# Mutating a minibinder against a CVC domain-containing protein

The target is a CVC domain-containing protein from Bacillota.

Target sequence: MRDQIKDREYFNEFLQEEQARITRFSDKLANGEVKPERQLAVKTKIHDLKLGILTARYSRGDELSALEGEYAELLKSWGEVGELDNYNKNLKMISLGVLFEEDIVLAKETKAMLDAANIDDWLLGFLLNSWTGSGMDNKDVDLIFPKDFSLLQKVVLTHNRRESLQEYLSCWYREDCGCYEAHKSSQKIYYGYWSFEAGAVAKILNIDDTGMEHVPYYPYDLVHYK

Starting binder: GLSKKLLEQKNEIEKNIDEIFKEIESKEKDDKIDSLLILKGAFELVIDQVEDFIDLTPSDDEEAEEFLKKLKELLKITNEKLEEARQ

A model of the two together, with the target as the first chain:
């Protein structure tokens, strides 16, 4: 188990319920029962649900090589669902690509997709440049959301990287988690609190994370994968 | 029409939302942020449930579409208040 809040049985039930949702939507699409104007939204929902399943499987402690296979399928299908207006999803997808050290051909296709959409953001650019092996710098690009991500940018731009990383993680739950108090809900909506972007930055910079195995929100196992 | 659960949630929101926002606005910064984050999560959950209902039922449902539109408006207000509270 990687999650410190919920047990294996919770995640088993979460995964079963989410798979049932995916099956219901997939059957509706296959049977031509989704209104034409809603078809893209339903495909996007299925993609989002599968990303939540991947996250919950990580929380449950599943084997990283199996999760990489699942991620690769999500990455290949991401361009087909086409909507890049969700910054947090973009950040999570790109951060996972970095963490899994996913295939450079797919990384370059992903960068081209964001470039074509005119998404010009310092953090996404830093991650994409590192993942593609570009070596280009971002010095003329701003953060789209500086209130949320300036502390993470500080990790990249300063010399006290471990301390800055821990500072970002300490603020993550209230500022960046996107699922505040989900673990207390009577509904099964909690899939785990993971700052995959903090992990991606730590992996790129080869930050000394000795002793950080259990730091909240830090995806230690993915940082050390491969 | 809406499911029994969704109708109950709709009625609770319509009855209480103005008082909920008023109570939140009276709180100090940290408590206001916590309350707005909880409210944001609650709206996101109900939106997800209404979207499932709309996409998984065979008929058009004007009441469900109107409720979804209202929920998205309330979520927008919640996010604006959250941004203001954080400065």
């Amino acid at each position: 188990m990687r999650d410190q809040i919920k047990d294996r049985e919770y995640f088993n039930e979460f995964l079963q319920e989410e798979q049932a949702r995916i099956t219901r939507f997939s059957d509706k699409l296959a049977n031509g029962e989704v209104k034409p104007e809603r078809q893209l939204a339903v495909k996007t929902k299925i993609h989002d649900l599968k990303l939540g399943i991947l996250t919950a499987r990580y929380s449950r402690g599943d084997e990283l090589s199996a999760l990489e296979g699942e991620y690769a399928e999500l990455l290949k299908s991401w361009g087909e669902v086409g909507e890049l207006d969700n910054y947090n999803k973009n950040l999570k997808m790109i951060s996972l690509g970095v963490l899994f050290e996913e295939d450079i051909v797919l990384a370059k296709e992903t960068k081209a997709m964001l470039d074509a959409a005119n998404i010009d953001d310092w953090l996404l650019g830093f991650l994409l440049n590192s993942w593609t092996g570009s070596g280009m710098d971002n010095k003329d690009v701003d953060l789209i959301f500086p209130k949320d991500f300036s502390l993470l940018q500080k990790v990249v731009l300063t010399h006290n990287r471990r301390e800055s990383l821990q500072e970002y993680l300490s603020c993550w739950y209230r500022e960046d988690c996107g699922c505040y108090e989900a673990h207390k809900s009577s509904q099964k909506i909690y899939y785990g609190y993971w700052s995959f972007e903090a992990g991606a930055v730590a992996k790129i910079l080869n930050i000394d994370d000795t002793g950080m195995e259990h730091v909240p929100y830090y995806p230690y196992d993915l940082v050390h994968y491969k | 029409g809406l499911s029994k659960k969704l109708l109950e949630q709709k009625n609770e929101i319509e009855k209480n939302i103005d008082e909920i926002f008023k109570e939140i606005e009276s709180k100090e910064k940290d408590d206001k942020i916590d309350s707005l984050l909880i409210l944001k999560g609650a709206f996101e959950l109900v939106i997800d449930q209404v979207e499932d209902f709309i996409d998984l039922t065979p008929s058009d449902d004007e009441e469900a579409e109107e409720f979804l539109k209202k929920l998205k408006e309330l979520l927008k207000i919640t996010n604006e208040k959250l941004e203001e509270a954080r400065q």

All structures and binding outcomes here are computed predictions, not measurements.

## Lysine 5 to aspartate, arginine 86 to aspartate

Problem: What does reversing these charges in binder helices 1 and 3 do?

Solution: The candidate ranks about level with the start, which remains the running best. Arg86 bonds to the target's Arg174 backbone and Glu175. Asp86 instead forms a salt bridge with target Lys147 but sits near the like-charged Glu175, so gain and loss may cancel. Lys5 only grazes target Gln187, leaving little to lose.

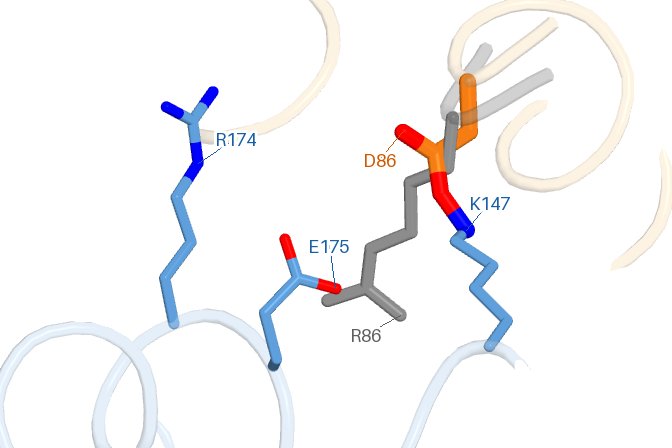
Arginine 86 (gray) to aspartate (orange), with target Lys147, Arg174 and Glu175 (blue). These views use one predicted model apiece and draw its polar contacts as dashes; the text goes by what most predictions agree on, which may be fewer bonds.

## Threonine 57 to glutamine, aspartate 60 to tyrosine

Problem: How do these loop mutations fare?

Solution: The ranking hardly moves, and neither is kept. Tyr60 gives up a salt bridge to target Lys35, which both new residues merely brush. That bridge appears dispensable.

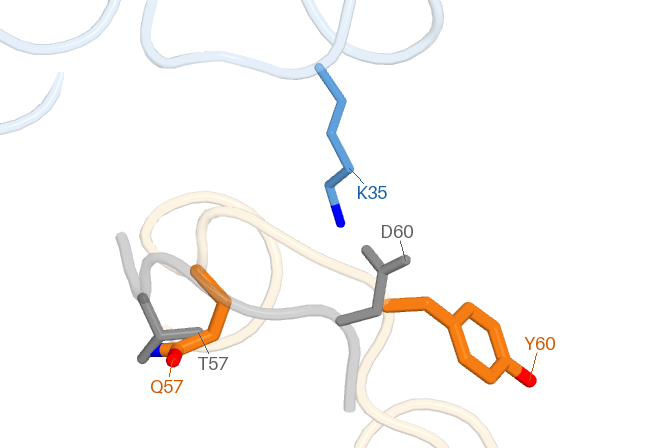
Aspartate 60 to tyrosine and threonine 57 to glutamine, with target Lys35.

## Aspartate 34 to alanine, leucine 56 to methionine, glutamate 83 to arginine

Problem: What follows from these changes in helices 2 and 3?

Solution: This is a poorer predicted binder. Ala34 touches target Tyr180 but loses aspartate's hydrogen bond to it and salt bridge to target Arg174. That is the likeliest cost, since Met56 preserves leucine's contacts and position 83 stays peripheral.

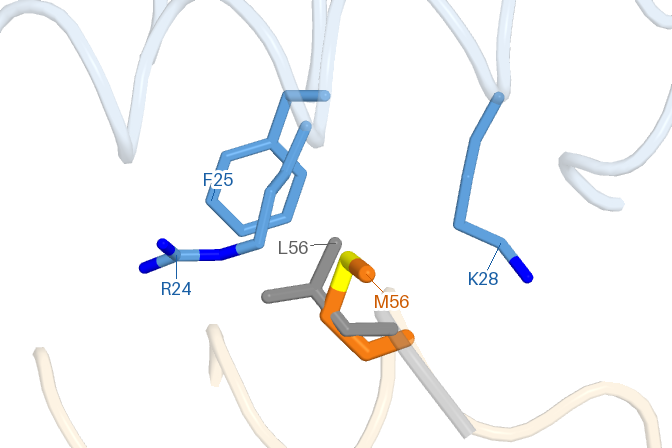
Leucine 56 to methionine, with target Arg24, Phe25 and Lys28.

## Aspartate 34 to lysine, leucine 37 to tryptophan, leucine 56 to tyrosine

Problem: How does helix 2 take a charge reversal and two aromatic rings?

Solution: It ranks far worse, with no reliable placement on the target. Lys34 may repel target Arg174, aspartate's partner, and the rings may crowd surfaces where leucine fits.

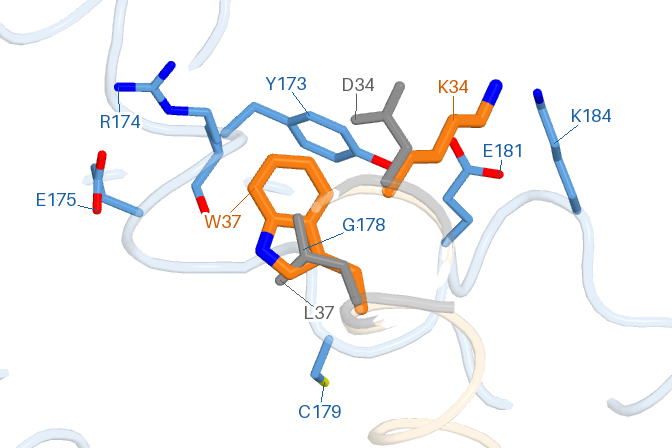
Leucine 37 to tryptophan and aspartate 34 to lysine, with target residues including Arg174, Glu175 and Glu181.

## Aspartate 30 to lysine, threonine 57 to serine

Problem: What about a positive charge early in helix 2 and a smaller loop residue?

Solution: The pair ranks worse. Lys30 loses aspartate's hydrogen bond and salt bridge to target Arg174, and binder Asp34 and Leu37 lose their hold on that arginine too, suggesting charge repulsion. Ser57, like threonine, only skims target Lys28.

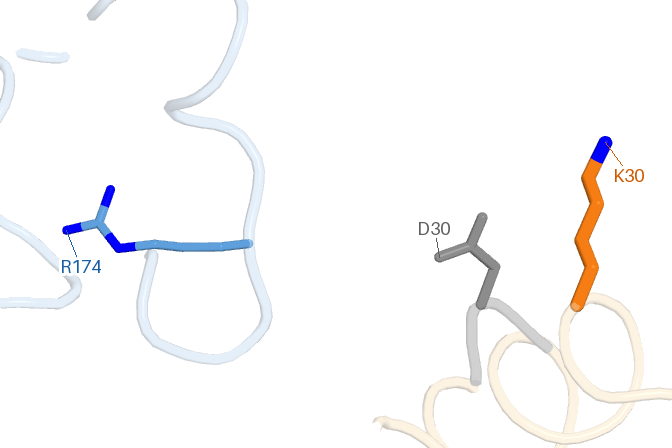
Aspartate 30 to lysine, with target Arg174.

## Aspartate 30 to proline, leucine 56 to phenylalanine

Problem: Do rings suit the two ends of helix 2?

Solution: Together they make a poorer predicted binder. Pro30 drops aspartate's bonds to target Arg174. Phe56 retains leucine's packing but loses the backbone hydrogen bond to target Lys28. Either loss could matter.

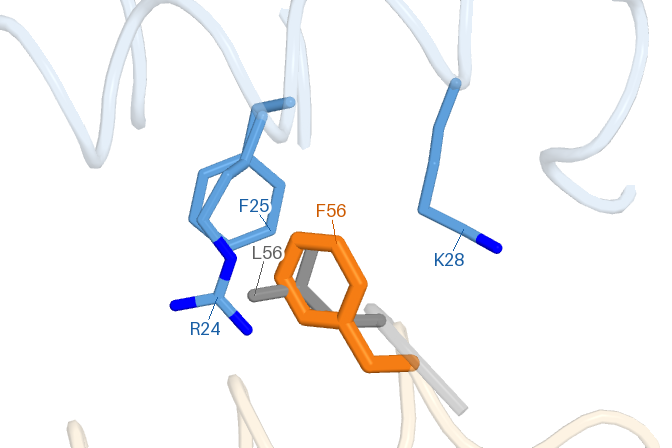
Leucine 56 to phenylalanine, with target Arg24, Phe25 and Lys28.

## Serine 35 to alanine, aspartate 52 to glutamate, lysine 81 to glutamate

Problem: What comes of lengthening an acid in helix 2, alongside two other helical changes?

Solution: The candidate ranks better and becomes the running best, carrying all three mutations forward. Asp52 pairs with target Arg21 and Lys45, whereas Glu52 pairs with Arg21 and Arg24, still resting on Phe25. Its extra reach plausibly helps, as binder positions 35 and 81 make no lasting target contact, though their effects are not separated.

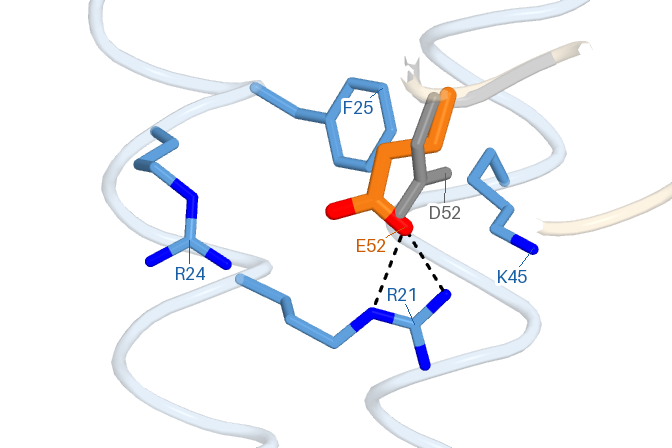
Aspartate 52 to glutamate, with target Arg21, Arg24, Phe25 and Lys45.

## Leucine 45 to glutamine, glutamine 49 to asparagine, leucine 56 to valine

Problem: How does helix 2 respond to one more polar and two shorter side chains?

Solution: The result is a far poorer predicted binder, whose position on the target is uncertain. In the running best, Leu45 lies against target Gln187 and Ile189, Gln49 hydrogen-bonds to Gln187, and Leu56 covers target Arg24 and Phe25. Added polarity and reduced reach may undermine both patches.

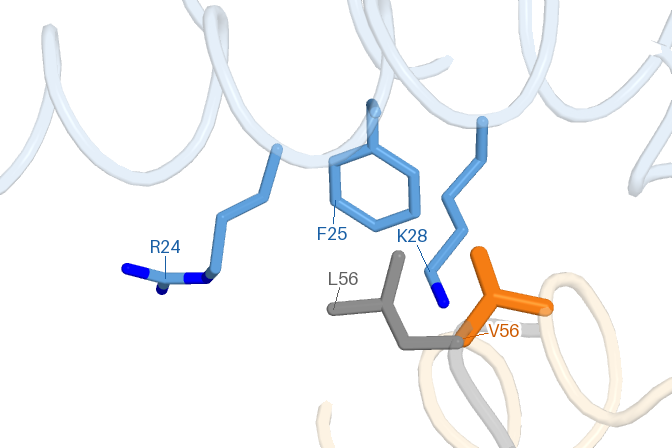
Leucine 56 to valine, with target Arg24, Phe25 and Lys28.

## Aspartate 48 to glutamine, aspartate 55 to asparagine

Problem: What happens when two helix 2 acids become amides?

Solution: The design ranks far worse. Gln48 loses salt bridges to target Arg21 and Lys45, and Asn55 holds target Arg38 by a hydrogen bond in place of a salt bridge. The binder shifts, loosening contacts at Glu52 and Leu56. This basic patch seems to need charge, beyond mere polarity.

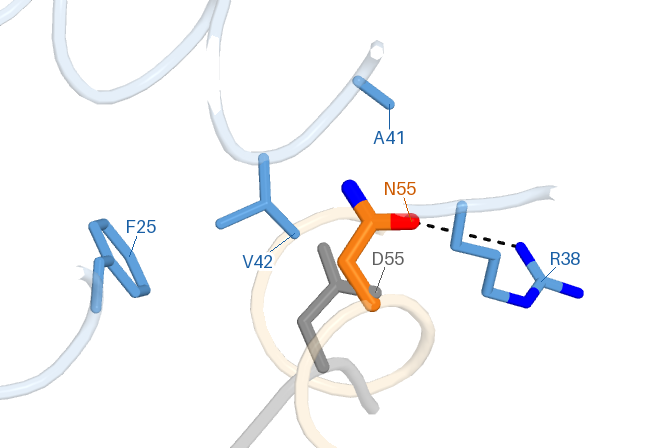
Aspartate 55 to asparagine, with target Phe25, Arg38, Ala41 and Val42.

## Leucine 45 to glutamate, glutamate 52 to aspartate

Problem: What if helix 2 gains one acid and shortens another?

Solution: A far poorer predicted binder results. Asp52 returns to target Lys45 at the expense of Arg24. Glu45 keeps leucine's packing and adds a hydrogen bond to target Ser185, so contacts alone hardly explain so large a drop. Burying charge against target Ile189 may be costly.

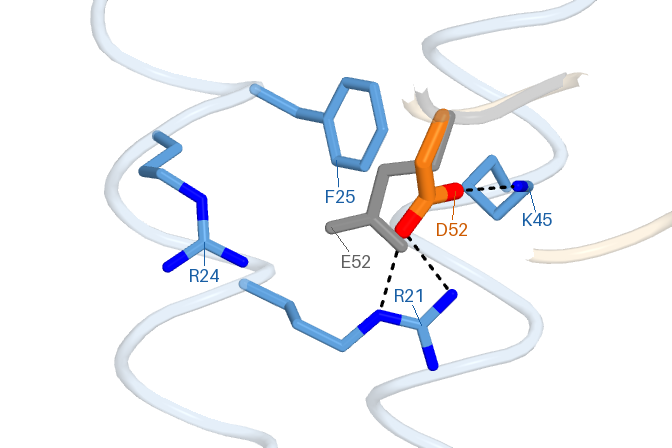
Glutamate 52 to aspartate, with target Arg21, Arg24, Phe25 and Lys45.

## Glutamate 52 to alanine, leucine 56 to methionine, glutamate 83 to aspartate

Problem: How does trimming two helical glutamates while introducing methionine turn out?

Solution: It ranks far worse. Ala52 still touches target Phe25 but cannot pair with Arg21 or Arg24, and Asp83 loses the running best's bridge to target Lys147. Met56 keeps its packing, though not the hydrogen bond to target Lys28. The missing charge pairs probably weigh most.

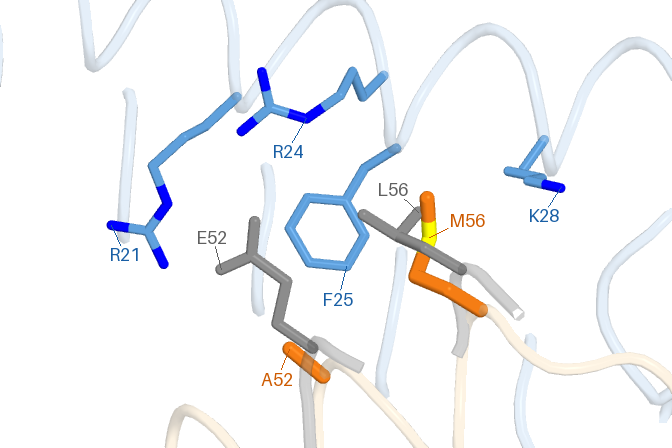
Leucine 56 to methionine and glutamate 52 to alanine, with target Arg21, Arg24, Phe25 and Lys28.

## Aspartate 34 to valine, leucine 37 to phenylalanine, leucine 45 to aspartate

Problem: What does rearranging acidic and hydrophobic residues along helix 2 do?

Solution: This candidate is a much poorer predicted binder. Val34 loses aspartate's bonds to target Arg174 and Tyr180, while Phe37 leaves Arg174 for Glu175. Asp45 puts charge against target Ile189. A weakened grip on Arg174 and that buried charge may both contribute.

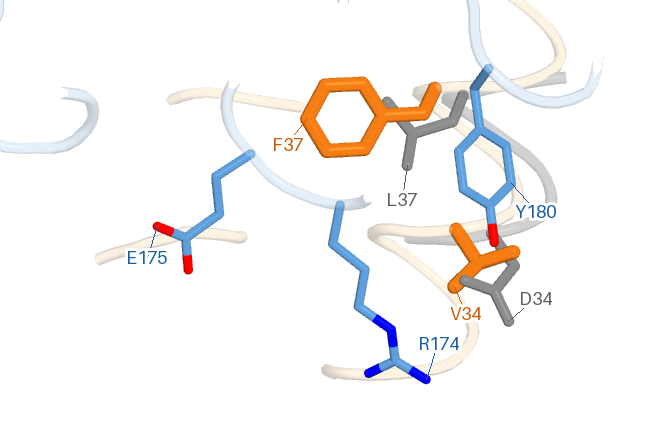
Leucine 37 to phenylalanine and aspartate 34 to valine, with target Arg174, Glu175 and Tyr180.

## Lysine 5 to arginine, glutamate 51 to lysine

Problem: Do these basic residues suit helices 1 and 2?

Solution: The combination ranks worse, for no obvious structural reason. Arg5 preserves a hydrogen bond to target Gln187, and neither residue at 51 steadily engages the target. Binder Leu56 does lose its hydrogen bond to target Lys28, and extra positive charge may be unwelcome near this basic surface.

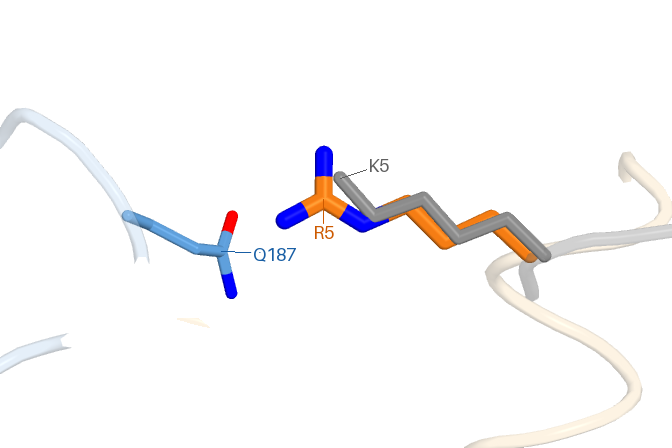
Lysine 5 to arginine, with target Gln187.

## Leucine 37 to phenylalanine, glutamate 52 to arginine, leucine 56 to glutamine

Problem: How do a ring, a charge reversal and an amide affect helix 2?

Solution: They rank far worse, and no dependable complex emerges. Arg52 would presumably repel glutamate's partners, target Arg21 and Arg24, while Gln56 would offer target Phe25 a less hydrophobic neighbor.

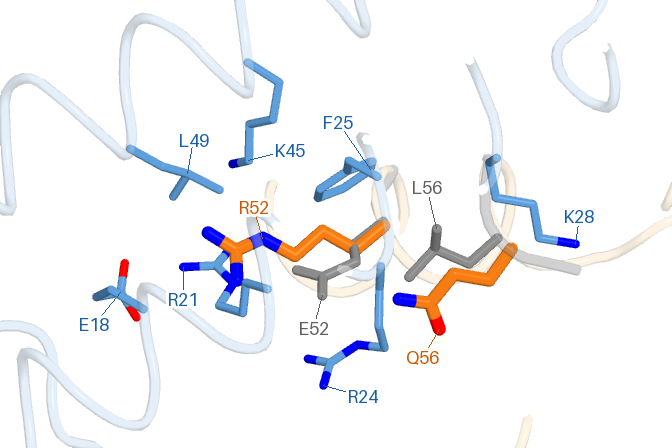
Glutamate 52 to arginine and leucine 56 to glutamine, overlaid on the running best's pose, with target residues including Arg21, Arg24 and Phe25.

## Isoleucine 38 to leucine, leucine 56 to threonine, aspartate 60 to glutamate

Problem: What do two conservative swaps and a threonine do in helix 2 and the following loop?

Solution: They give a far poorer predicted binder. Leu38 still meets target Tyr180 and Glu181, and Glu60 still pairs with target Lys35. Suspicion falls on the small, polar Thr56, which touches target Arg24 and Phe25 but loses the backbone hydrogen bond to Lys28.

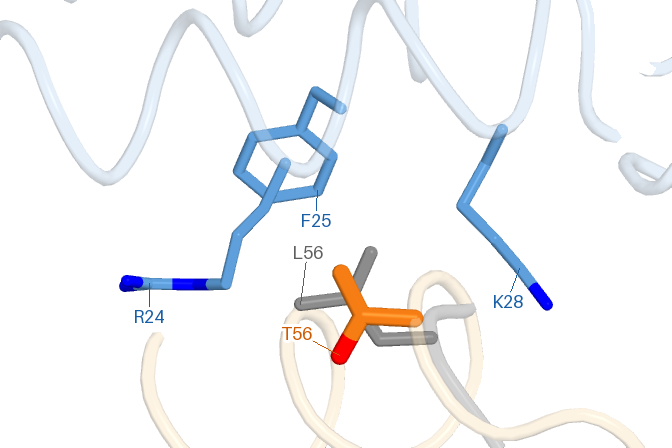
Leucine 56 to threonine, with target Arg24, Phe25 and Lys28.

## Leucine 37 to tyrosine, aspartate 60 to tryptophan

Problem: How do aromatics fare in helix 2 and the loop?

Solution: The ranking is essentially unchanged, so the running best stands. Tyr37 lies against target Arg174 and Tyr180 as leucine does, showing that a ring can fit here. Trp60 gives up the bridge to target Lys35, again at little apparent cost.

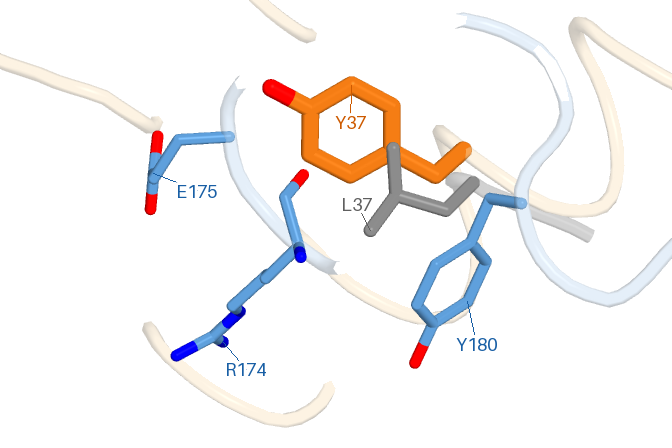
Leucine 37 to tyrosine, with target Arg174, Glu175 and Tyr180.

## Glutamate 51 to tyrosine, aspartate 61 to serine

Problem: What if hydroxyl-bearing residues replace acids in helix 2 and the loop?

Solution: This ranks better, and both mutations are kept. Neither acid has a steady target partner, but Tyr51 rests against target Arg38, a pairing that suits an aromatic ring and a cation. Ser61 hydrogen-bonds to target Lys35, which loses its bridge to binder Asp60. Either new contact could explain the gain.

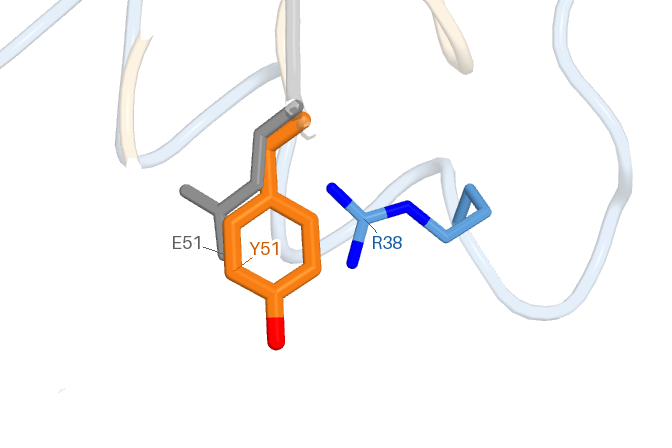
Glutamate 51 to tyrosine, with target Arg38.

## What the target wants

That last candidate is the overall best, and a far better predicted binder than the start. It carries Ala35, Tyr51, Glu52, Ser61 and Glu81.

Final binder: GLSKKLLEQKNEIEKNIDEIFKEIESKEKDDKIDALLILKGAFELVIDQVYEFIDLTPSDSEEAEEFLKKLKELLKITNEELEEARQ

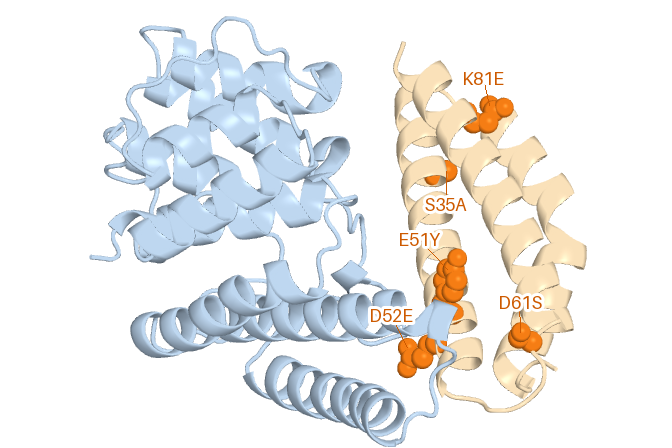
The final complex, with the target pale blue, the binder pale orange and the mutated side chains as orange spheres.

The predictions favor an acidic helix 2 facing the target's basic residues: Asp30 and Asp34 at target Arg174, Asp48 at Arg21 and Lys45, the longer Glu52 at Arg21 and Arg24, and Asp55 at Arg38. Between these acids they favor hydrophobic side chains, with binder Leu37 and Ile38 on target Tyr180, Leu45 on Ile189, and Leu56 on Arg24 and Phe25. Binder Tyr51 and Ser61 are favored as a pair, while positions 60 and 86 appear tolerant, and position 37 accepts tyrosine.

The predictions disfavor neutralizing or reversing the helix 2 acids that contact the target, making binder position 45 polar, or replacing Leu56. Because every candidate combines mutations, each single-position preference remains an inference.